User: The target is an S-adenosyl-L-methionine-dependent methyltransferase from an unclassified Mesorhizobium.

Target sequence: MEDASPSRTALRVARLRALHQFSPQAALFRDRCALAILGEAAPNAGELSQEDEHGRRMRLFVASRDRLAEDWLSAAVRRGVRQVVVLGAGLDTFALRNPYPDLAVFEVDHPATQAWKRQRIAEAGLAEPAGAAFVPVDFERQSLAGELAAAGLKTTEPGFFIWLGVVPYLTREAIFATLGYIAGLPGSL

Starting binder: MELRFISADPKFKKELEELKKFGKKKNPNFDEEKSRKKSKKAHKKAKKVGGSGDYGIVIDTSS

Co-folded model of the target and the binder:
């Protein structure tokens, strides 16, 4: 598995989220699923004591990034948003922790990464959330627009899009194309 | 539409300024089919370009 780049990036970020749960700053971003979803790949508290300065800054950045995204989502839900799309979800656990019973969650990822995530969820004994849609998209072969519509995204209603962790690995053209799609939805104000 | 960015890396400043334009209301000249094809082609190219630093984008289409 060492040459599966998307899976390795998802694993590294997930390990940082899990490692954070042992830290004195865990309250910044608590994630009750972070360790469980990793199973045998989960870090232990000893790994925190071995962390260098760069690793600590990356871990705290990931925690802060996730907290801000979920805080902003909370505000959007209060304004009436009822659907969230997690682009490049990896091993993100929001769908498993979603506290909003009326919020539909669409997780978009490469088919292989998503299949891996779903196996991790099952092996961890975690329940797949009834209100979440897993939307496998191979961007080399499929359109994001088509797959989200097929999965039930209500394109005439507002939404909230979370795009973390994968954006630095995309070309400027890919980023703008995706933003153009989102801005062009009939429900985008 | 509101875009929010989570990064302090100054090398993305130019891209971030252009991305803020998508916080405007829907563009009436938007062609969904053309955008879909462009996105498909662009994501295919993206596998050849590595990023540096970590940042994220959050988009709220309700405001």
């Amino acid at each position: 598995m060492e040459d599966a780049s998307p899976s390795r990036t998802a694993l590294r970020v997930a390990r940082l989220r899990a490692l954070h749960q042992f830290s004195p700053q865990a309250a910044l971003f608590r994630d009750r699923c972070a360790l469980a979803i990793l199973g045998e790949a989960a870090p232990n508290a000893g790994e925190l004591s071995q962390e260098d300065e760069h690793g600590r800054r990356m871990r705290l950045f990931v925690a802060s990034r996730d907290r801000l995204a979920e805080d902003w989502l909370s505000a959007a839900v209060r304004r009436g948003v009822r659907q969230v799309v997690v682009l490049g979800a990896g091993l993100d656990t929001f769908a498993l922790r979603n506290p909003y019973p009326d919020l539909a969650v669409f997780e978009v990822d490469h088919p292989a990464t998503q299949a891996w995530k779903r196996q991790r969820i099952a092996e961890a004994g975690l329940a797949e959330p009834a209100g979440a849609a897993f939307v496998p998209v191979d961007f080399e072969r499929q359109s994001l627009a088509g797959e989200l519509a097929a999965a039930g995204l209500k394109t005439t209603e507002p939404g909230f899009f979370i795009w973390l962790g994968v954006v630095p690995y995309l070309t400027r053209e890919a980023i703008f194309a995706t933003l153009g799609y989102i801005a062009g939805l009939p429900g985008s104000l | 539409m509101e875009l929010r960015f989570i990064s302090a890396d100054p090398k993305f400043k130019k891209e971030l300024e252009e991305l803020k334009k998508f916080g405007k209301k829907k563009n009436p000249n938007f062609d969904e089919e053309k955008s879909r094809k462009k996105s498909k082609k662009a994501h295919k190219k993206a596998k050849k370009v590595g990023g540096s630093g970590d940042y994220g984008i959050v988009i709220d289409t309700s405001s």

Advisor: All structures and outcomes here are a model's predictions, unverified by experiment.

User: The first round changes glutamate 15 to aspartate in the binder's first helix. Does that undermine the starting design?

Advisor: Glu15 has no dependable contacts, since the model cannot confidently place the starting binder on the target. The edit keeps pace in predicted binding. The shorter acid leaves the placement just as uncertain, so the start remains the working design.

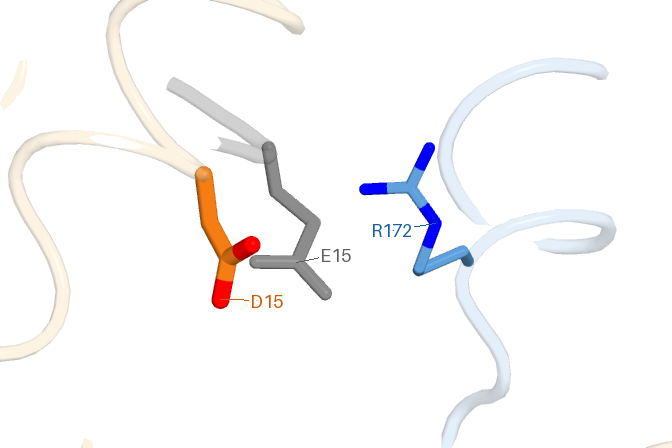
Glutamate 15 to aspartate near target Arg172, with the old side chain gray, the new one orange and target residues blue. Only one of the repeated predictions is pictured each time, with dashes for its possible hydrogen bonds; a bond that most other predictions lack is treated as absent in the text.

User: Does threonine 61 to serine, in a binder loop with no established contacts, leave binding unchanged?

Advisor: No, predicted binding goes down. Serine keeps the hydroxyl and drops a methyl group, but with neither version reliably docked, the cause is unclear.

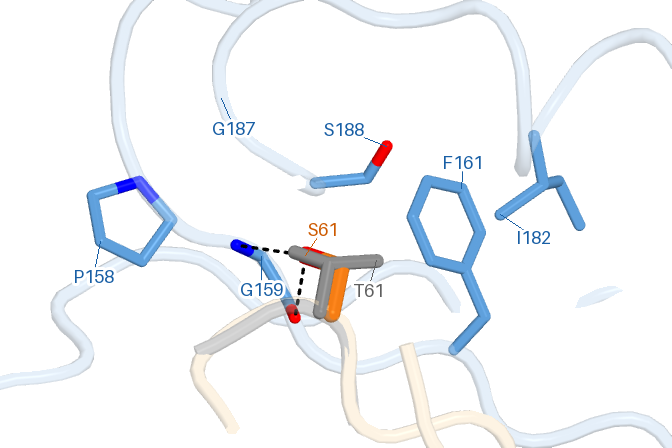
Threonine 61 to serine, with target Gly159, Phe161 and Ser188.

User: Is phenylalanine 22 to tyrosine, in the first helix and also without known partners, beneficial, detrimental or neutral?

Advisor: Neutral, by prediction. The added hydroxyl does not settle the binder into position, and Phe22 stays.

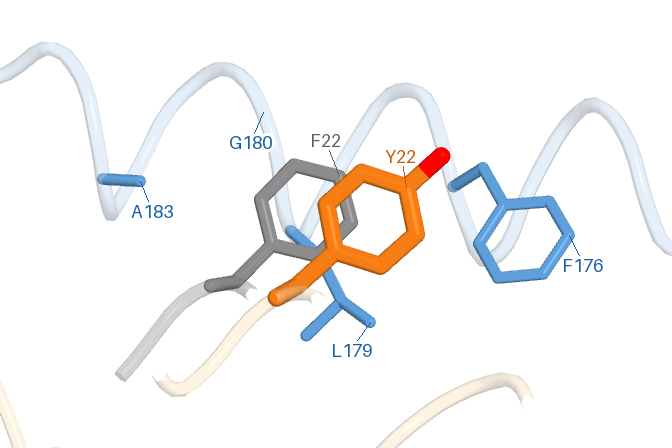
Phenylalanine 22 to tyrosine, with target Phe176, Leu179 and Gly180.

User: If we change serine 63 to aspartate at the binder's tip, where no contact is established, do we lose affinity?

Advisor: Yes, predicted affinity falls. The edit adds a negative charge, but there is no trustworthy pose to explain the loss.

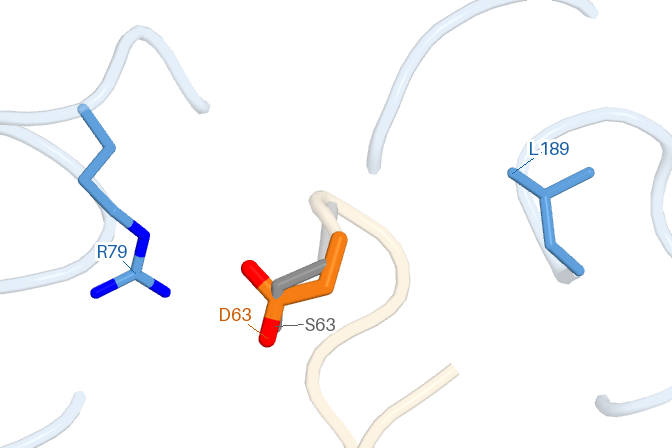
Serine 63 to aspartate, with target Arg79 and Leu189.

User: Loop residue Phe30 has no clear partner either. Does phenylalanine 30 to valine undermine the working design?

Advisor: No, it is predicted to keep pace. Docking remains uncertain with the smaller side chain, and the edit is not carried forward.

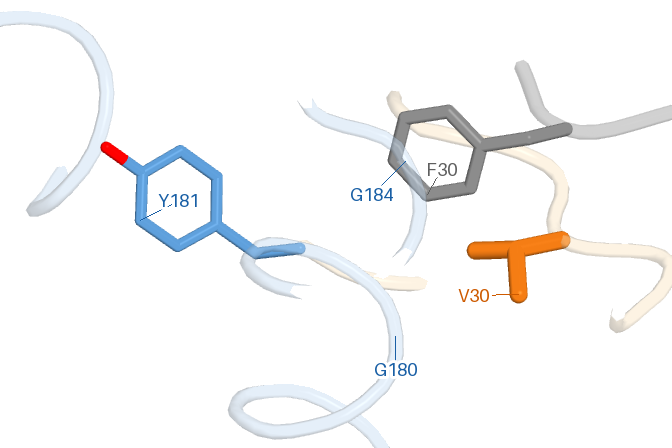
Phenylalanine 30 to valine, with target Gly180 and Tyr181.

User: Does glycine 56 to aspartate, at a position in the second strand with no known contacts, leave binding unchanged?

Advisor: No, predicted binding goes up, and the binder now has a credible pose. Asp56 forms a salt bridge with target Arg65, rests against that residue and Leu164, and hydrogen-bonds to the backbone of Gly165. The carboxylate probably supplies an anchor that glycine, lacking a side chain, cannot. This becomes the working design.

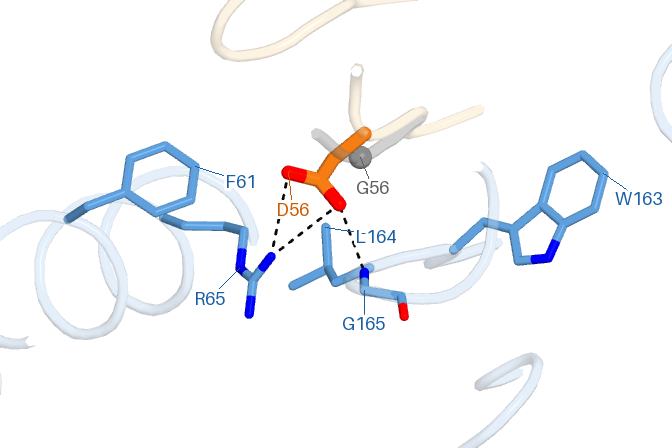
Glycine 56 to aspartate, with target Arg65, Leu164 and Gly165.

User: Glu32, in the binder's second helix, lies against target Ala145. Which label fits glutamate 32 to isoleucine?

Advisor: Neutral, in the model. Ile32 finds no lasting partner. Elsewhere, binder Ser62 gains a hydrogen bond to target Arg79, while binder Lys47 loses its salt bridge to target Glu140. These changes may offset each other, and we keep Glu32.

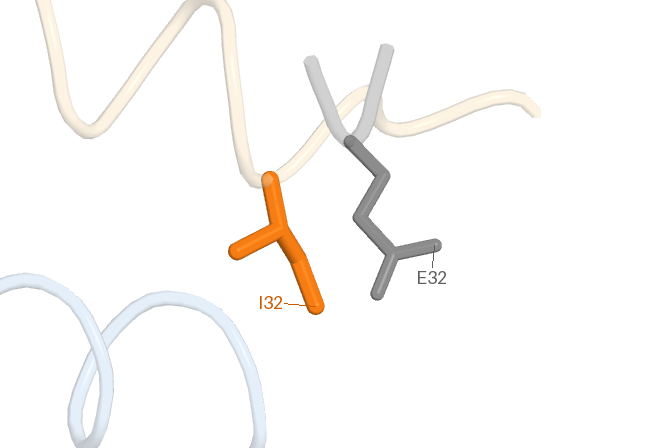
Glutamate 32 to isoleucine, with the old binder laid onto the new pose and no target residue close enough to draw.

User: The binder's loop residue Tyr55 sits against target Val167. If we change tyrosine 55 to arginine, do we lose affinity?

Advisor: Yes, predicted affinity falls sharply, and the binder can no longer be placed reliably. An aromatic ring probably covers the nonpolar valine much better than a flexible, charged side chain does.

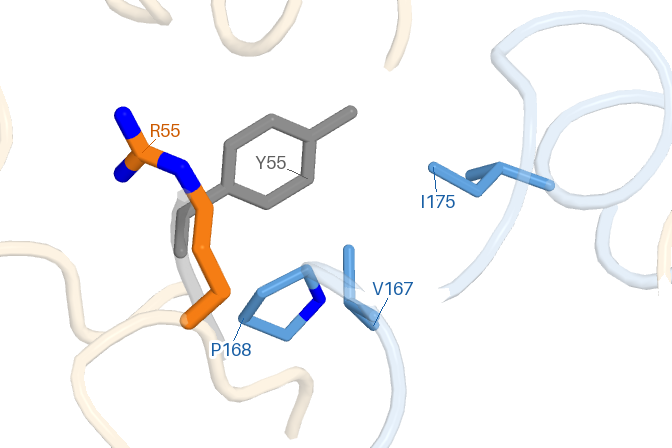
Tyrosine 55 to arginine, with target Val167, Pro168 and Ile175.

User: Binder Glu15 now just grazes target Arg172. Does glutamate 15 to leucine undermine the working design?

Advisor: Yes, it weakens predicted binding and leaves the pose uncertain. An acid may be useful near that arginine even without close contact. That would fit the tolerance of aspartate earlier, although that design had no settled pose.

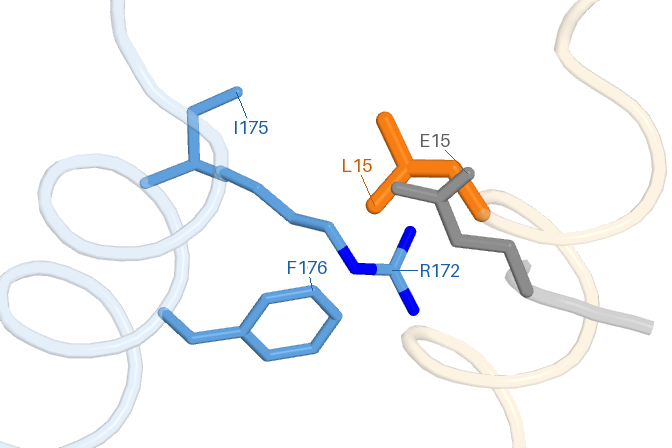
Glutamate 15 to leucine, with target Arg172, Ile175 and Phe176.

User: Ser52, in a binder loop, touches target Thr171, hydrogen-bonds to the backbone of Leu170 and Arg172, and also pairs its own backbone with Leu170. Does serine 52 to glycine leave binding unchanged?

Advisor: Yes, predicted binding is about the same. Gly52 retains only the backbone bond to Leu170. The serine's other contacts seem to add little, perhaps because water serves those polar groups equally well. The working design keeps Ser52.

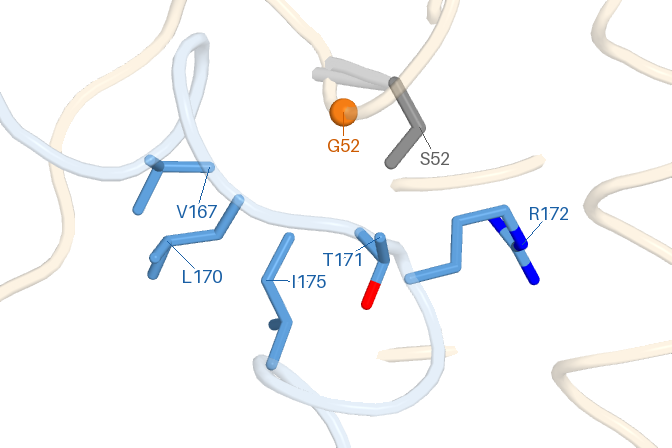
Serine 52 to glycine, with target Leu170, Thr171 and Arg172.

User: Lys38, in the binder's second helix, only brushes target Ala177. Is lysine 38 to leucine beneficial, detrimental or neutral?

Advisor: Beneficial, with a large predicted gain. The binder shifts, and Leu38 lightly touches target Trp72. Binder Asn27 now meets target Ala183 and hydrogen-bonds to its backbone and that of Ser188. Binder Met1, Glu18 and Phe30 lose their packing against target Ile182, Phe176 and Tyr181, respectively.

The leucine's own contact seems too slight to explain the gain. It may instead stabilize the binder's fold or favor the new seating. Leu38 joins Asp56 in the working design.

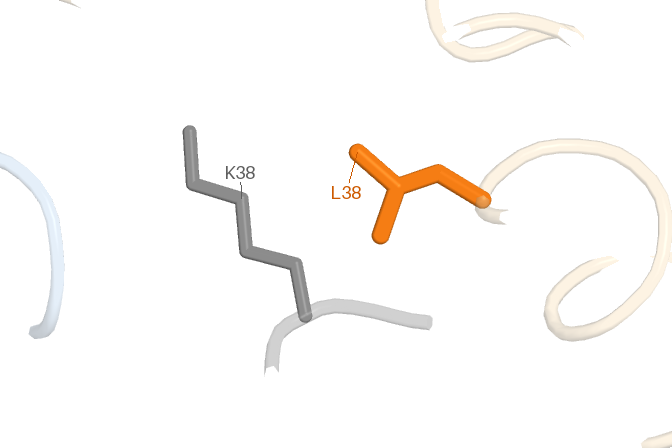
Lysine 38 to leucine, with the old binder laid onto the new pose and no target residue close enough to draw.

User: Arg4, in the binder's first strand, lies against target Trp72 but near the like charge of target Arg79. If we change arginine 4 to tyrosine, do we lose affinity?

Advisor: Yes, predicted affinity drops steeply, and the pose becomes unreliable. Arginine's long chain and flat, charged end may suit the tryptophan in a way the stiffer tyrosine cannot, outweighing any repulsion from Arg79.

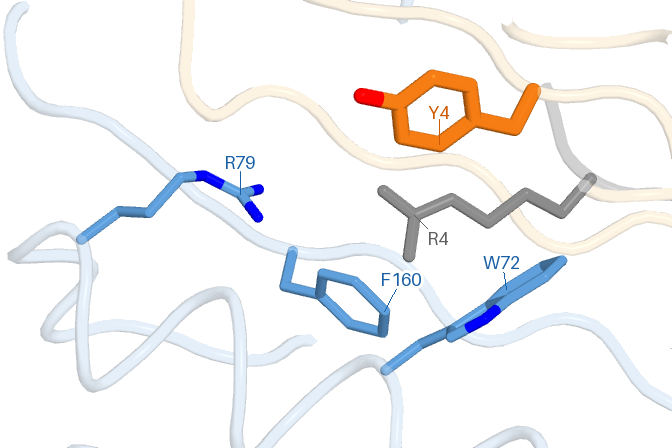
Arginine 4 to tyrosine, with target Trp72, Arg79 and Phe160.

User: Binder Asn27, in a loop, touches target Ala183 and bonds to the backbone there and at Ser188. Does asparagine 27 to tyrosine undermine the working design?

Advisor: Yes, badly, in the prediction. Tyr27 contacts target Gly180 and Ala183, and replaces the old hydrogen bonds with one to the Gly180 backbone. Binder Ile6 gains contact with target Leu68, and binder Ile59 with target Phe161 and Leu179, but binder Leu19 loses Leu179. The compact amide probably fastens this helix end better than a bulky ring can.

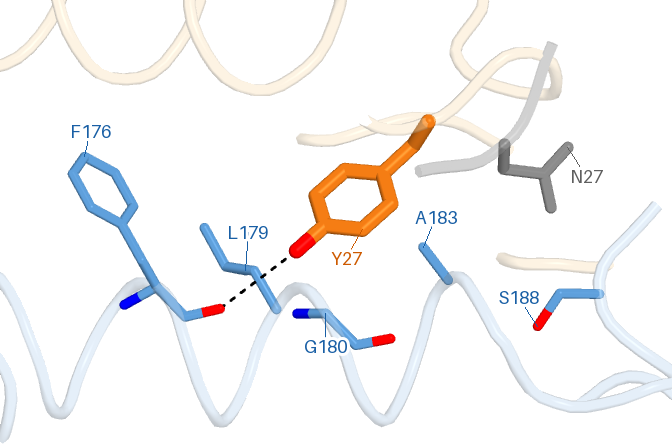
Asparagine 27 to tyrosine, with target Gly180, Ala183 and Ser188.

User: Ile6, in the binder's first strand, nestles against target Phe61, Arg65 and Trp72. Does isoleucine 6 to tyrosine leave binding unchanged?

Advisor: No, predicted binding goes down a long way, and no dependable pose remains. The space among those helix residues probably fits a branched aliphatic side chain but not a longer, polar-tipped ring.

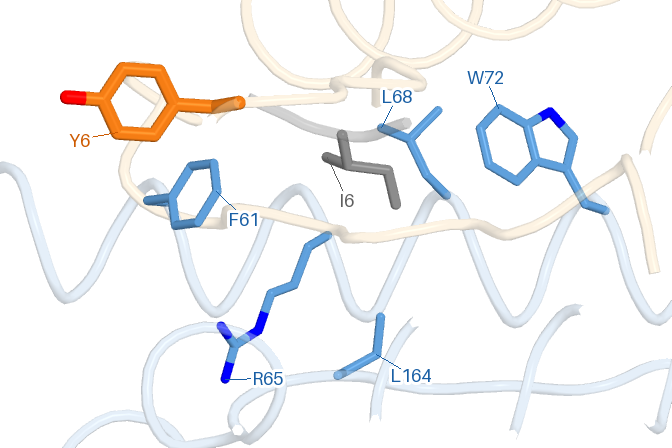
Isoleucine 6 to tyrosine, with the variant laid onto the earlier design's pose near target Phe61, Arg65 and Trp72.

User: Binder Asp56 holds its salt bridge to target Arg65 and its contacts with Leu164 and Gly165. Which label fits aspartate 56 to asparagine?

Advisor: Detrimental, with a large predicted loss. Asn56 keeps the packing and the bond to the Gly165 backbone, but offers Arg65 only a hydrogen bond. Binder Met1, Ile6 and Ile59 gain packing and binder Arg4 moves away from target Arg79, while binder Asn27 loses its hold on target Ala183. Since both glycine and the similarly shaped asparagine fare worse than aspartate, the negative charge is probably what matters.

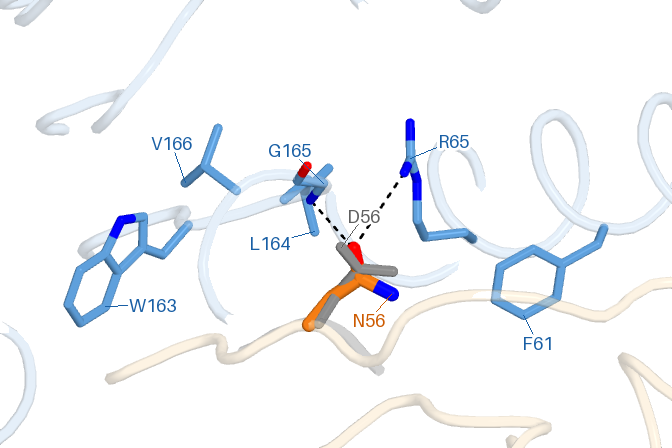
Aspartate 56 to asparagine, with target Arg65, Leu164 and Gly165.

User: Leu19, in the binder's first helix, presses against target Phe176 and Leu179. If we change leucine 19 to alanine, do we lose affinity?

Advisor: Yes, predicted affinity falls heavily, and the model loses confidence in the placement. Alanine is probably too short to reach this hydrophobic helix face, leaving a gap.

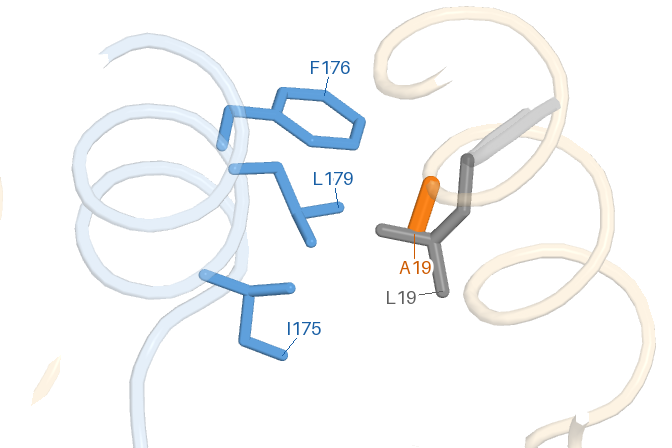
Leucine 19 to alanine, with target Ile175, Phe176 and Leu179.

User: Gly23, a turn further along that binder helix, makes only faint contact with target Leu179 and Ala183. Does glycine 23 to leucine undermine the working design?

Advisor: No, it builds on it, improving predicted binding. Leu23 settles against target Leu179, which also gains contact with binder Ile59 while losing binder Leu3. Leucine likely fills space that glycine leaves empty, and it may also steady the helix. The edit is carried forward.

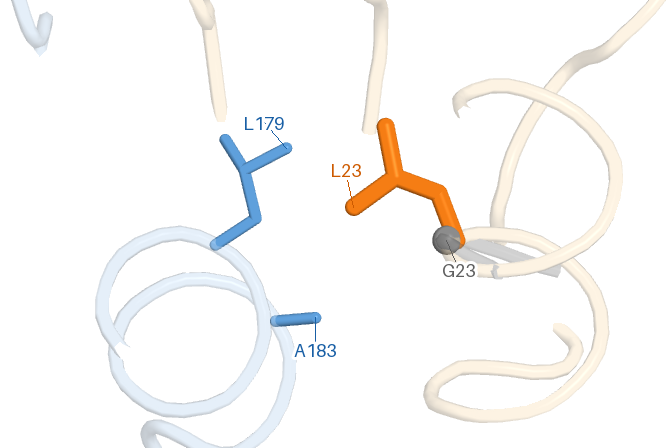
Glycine 23 to leucine, with target Leu179 and Ala183.

User: Which design is best overall?

Advisor: The one combining glycine 56 to aspartate, lysine 38 to leucine and glycine 23 to leucine. It has a confidently modelled interface and far better predicted binding than the start.

Final binder: MELRFISADPKFKKELEELKKFLKKKNPNFDEEKSRKLSKKAHKKAKKVGGSGDYDIVIDTSS

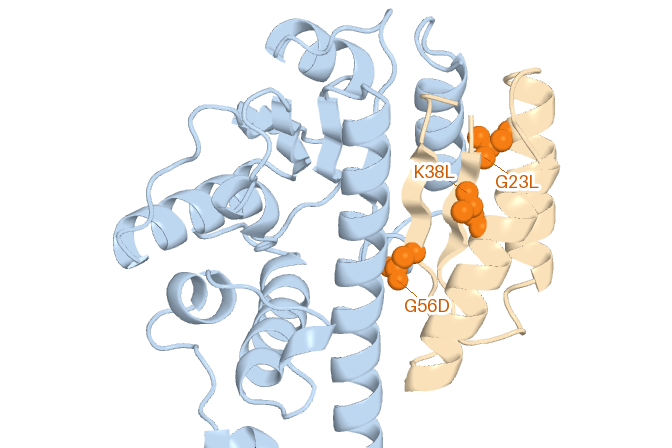
The final complex, with the target pale blue, the binder pale orange and side chains that differ from the start as orange spheres.

User: What does this target want from a binder?

Advisor: The predictions favor a strand that pairs with the target's own, flanked by hydrophobic packing and polar anchors. Binder Ile57, Ile59 and Thr61 make backbone hydrogen bonds with target Trp163, Phe161 and Gly159, respectively. On that strand, binder position 56 needs a negative charge facing target Arg65, and the neighboring Tyr55 covers target Val167.

On one flank, the target's Phe176 and Leu179 favor substantial nonpolar side chains, supplied by binder Leu19, Phe22 and Leu23. Binder Asn27 fastens the end of that target helix, and binder Glu18 forms a salt bridge with target Arg172. On the other flank, binder Arg4 and Ile6 fit against target Trp72. Leucine is favored at binder position 38, probably for an indirect reason.

The predictions argue against neutralizing binder Asp56, shrinking Leu19, replacing Tyr55 with arginine, or putting tyrosine at positions 4, 6 or 27. Leucine at 15, serine at 61 and aspartate at 63 are also disfavored, though the reasons are less clear.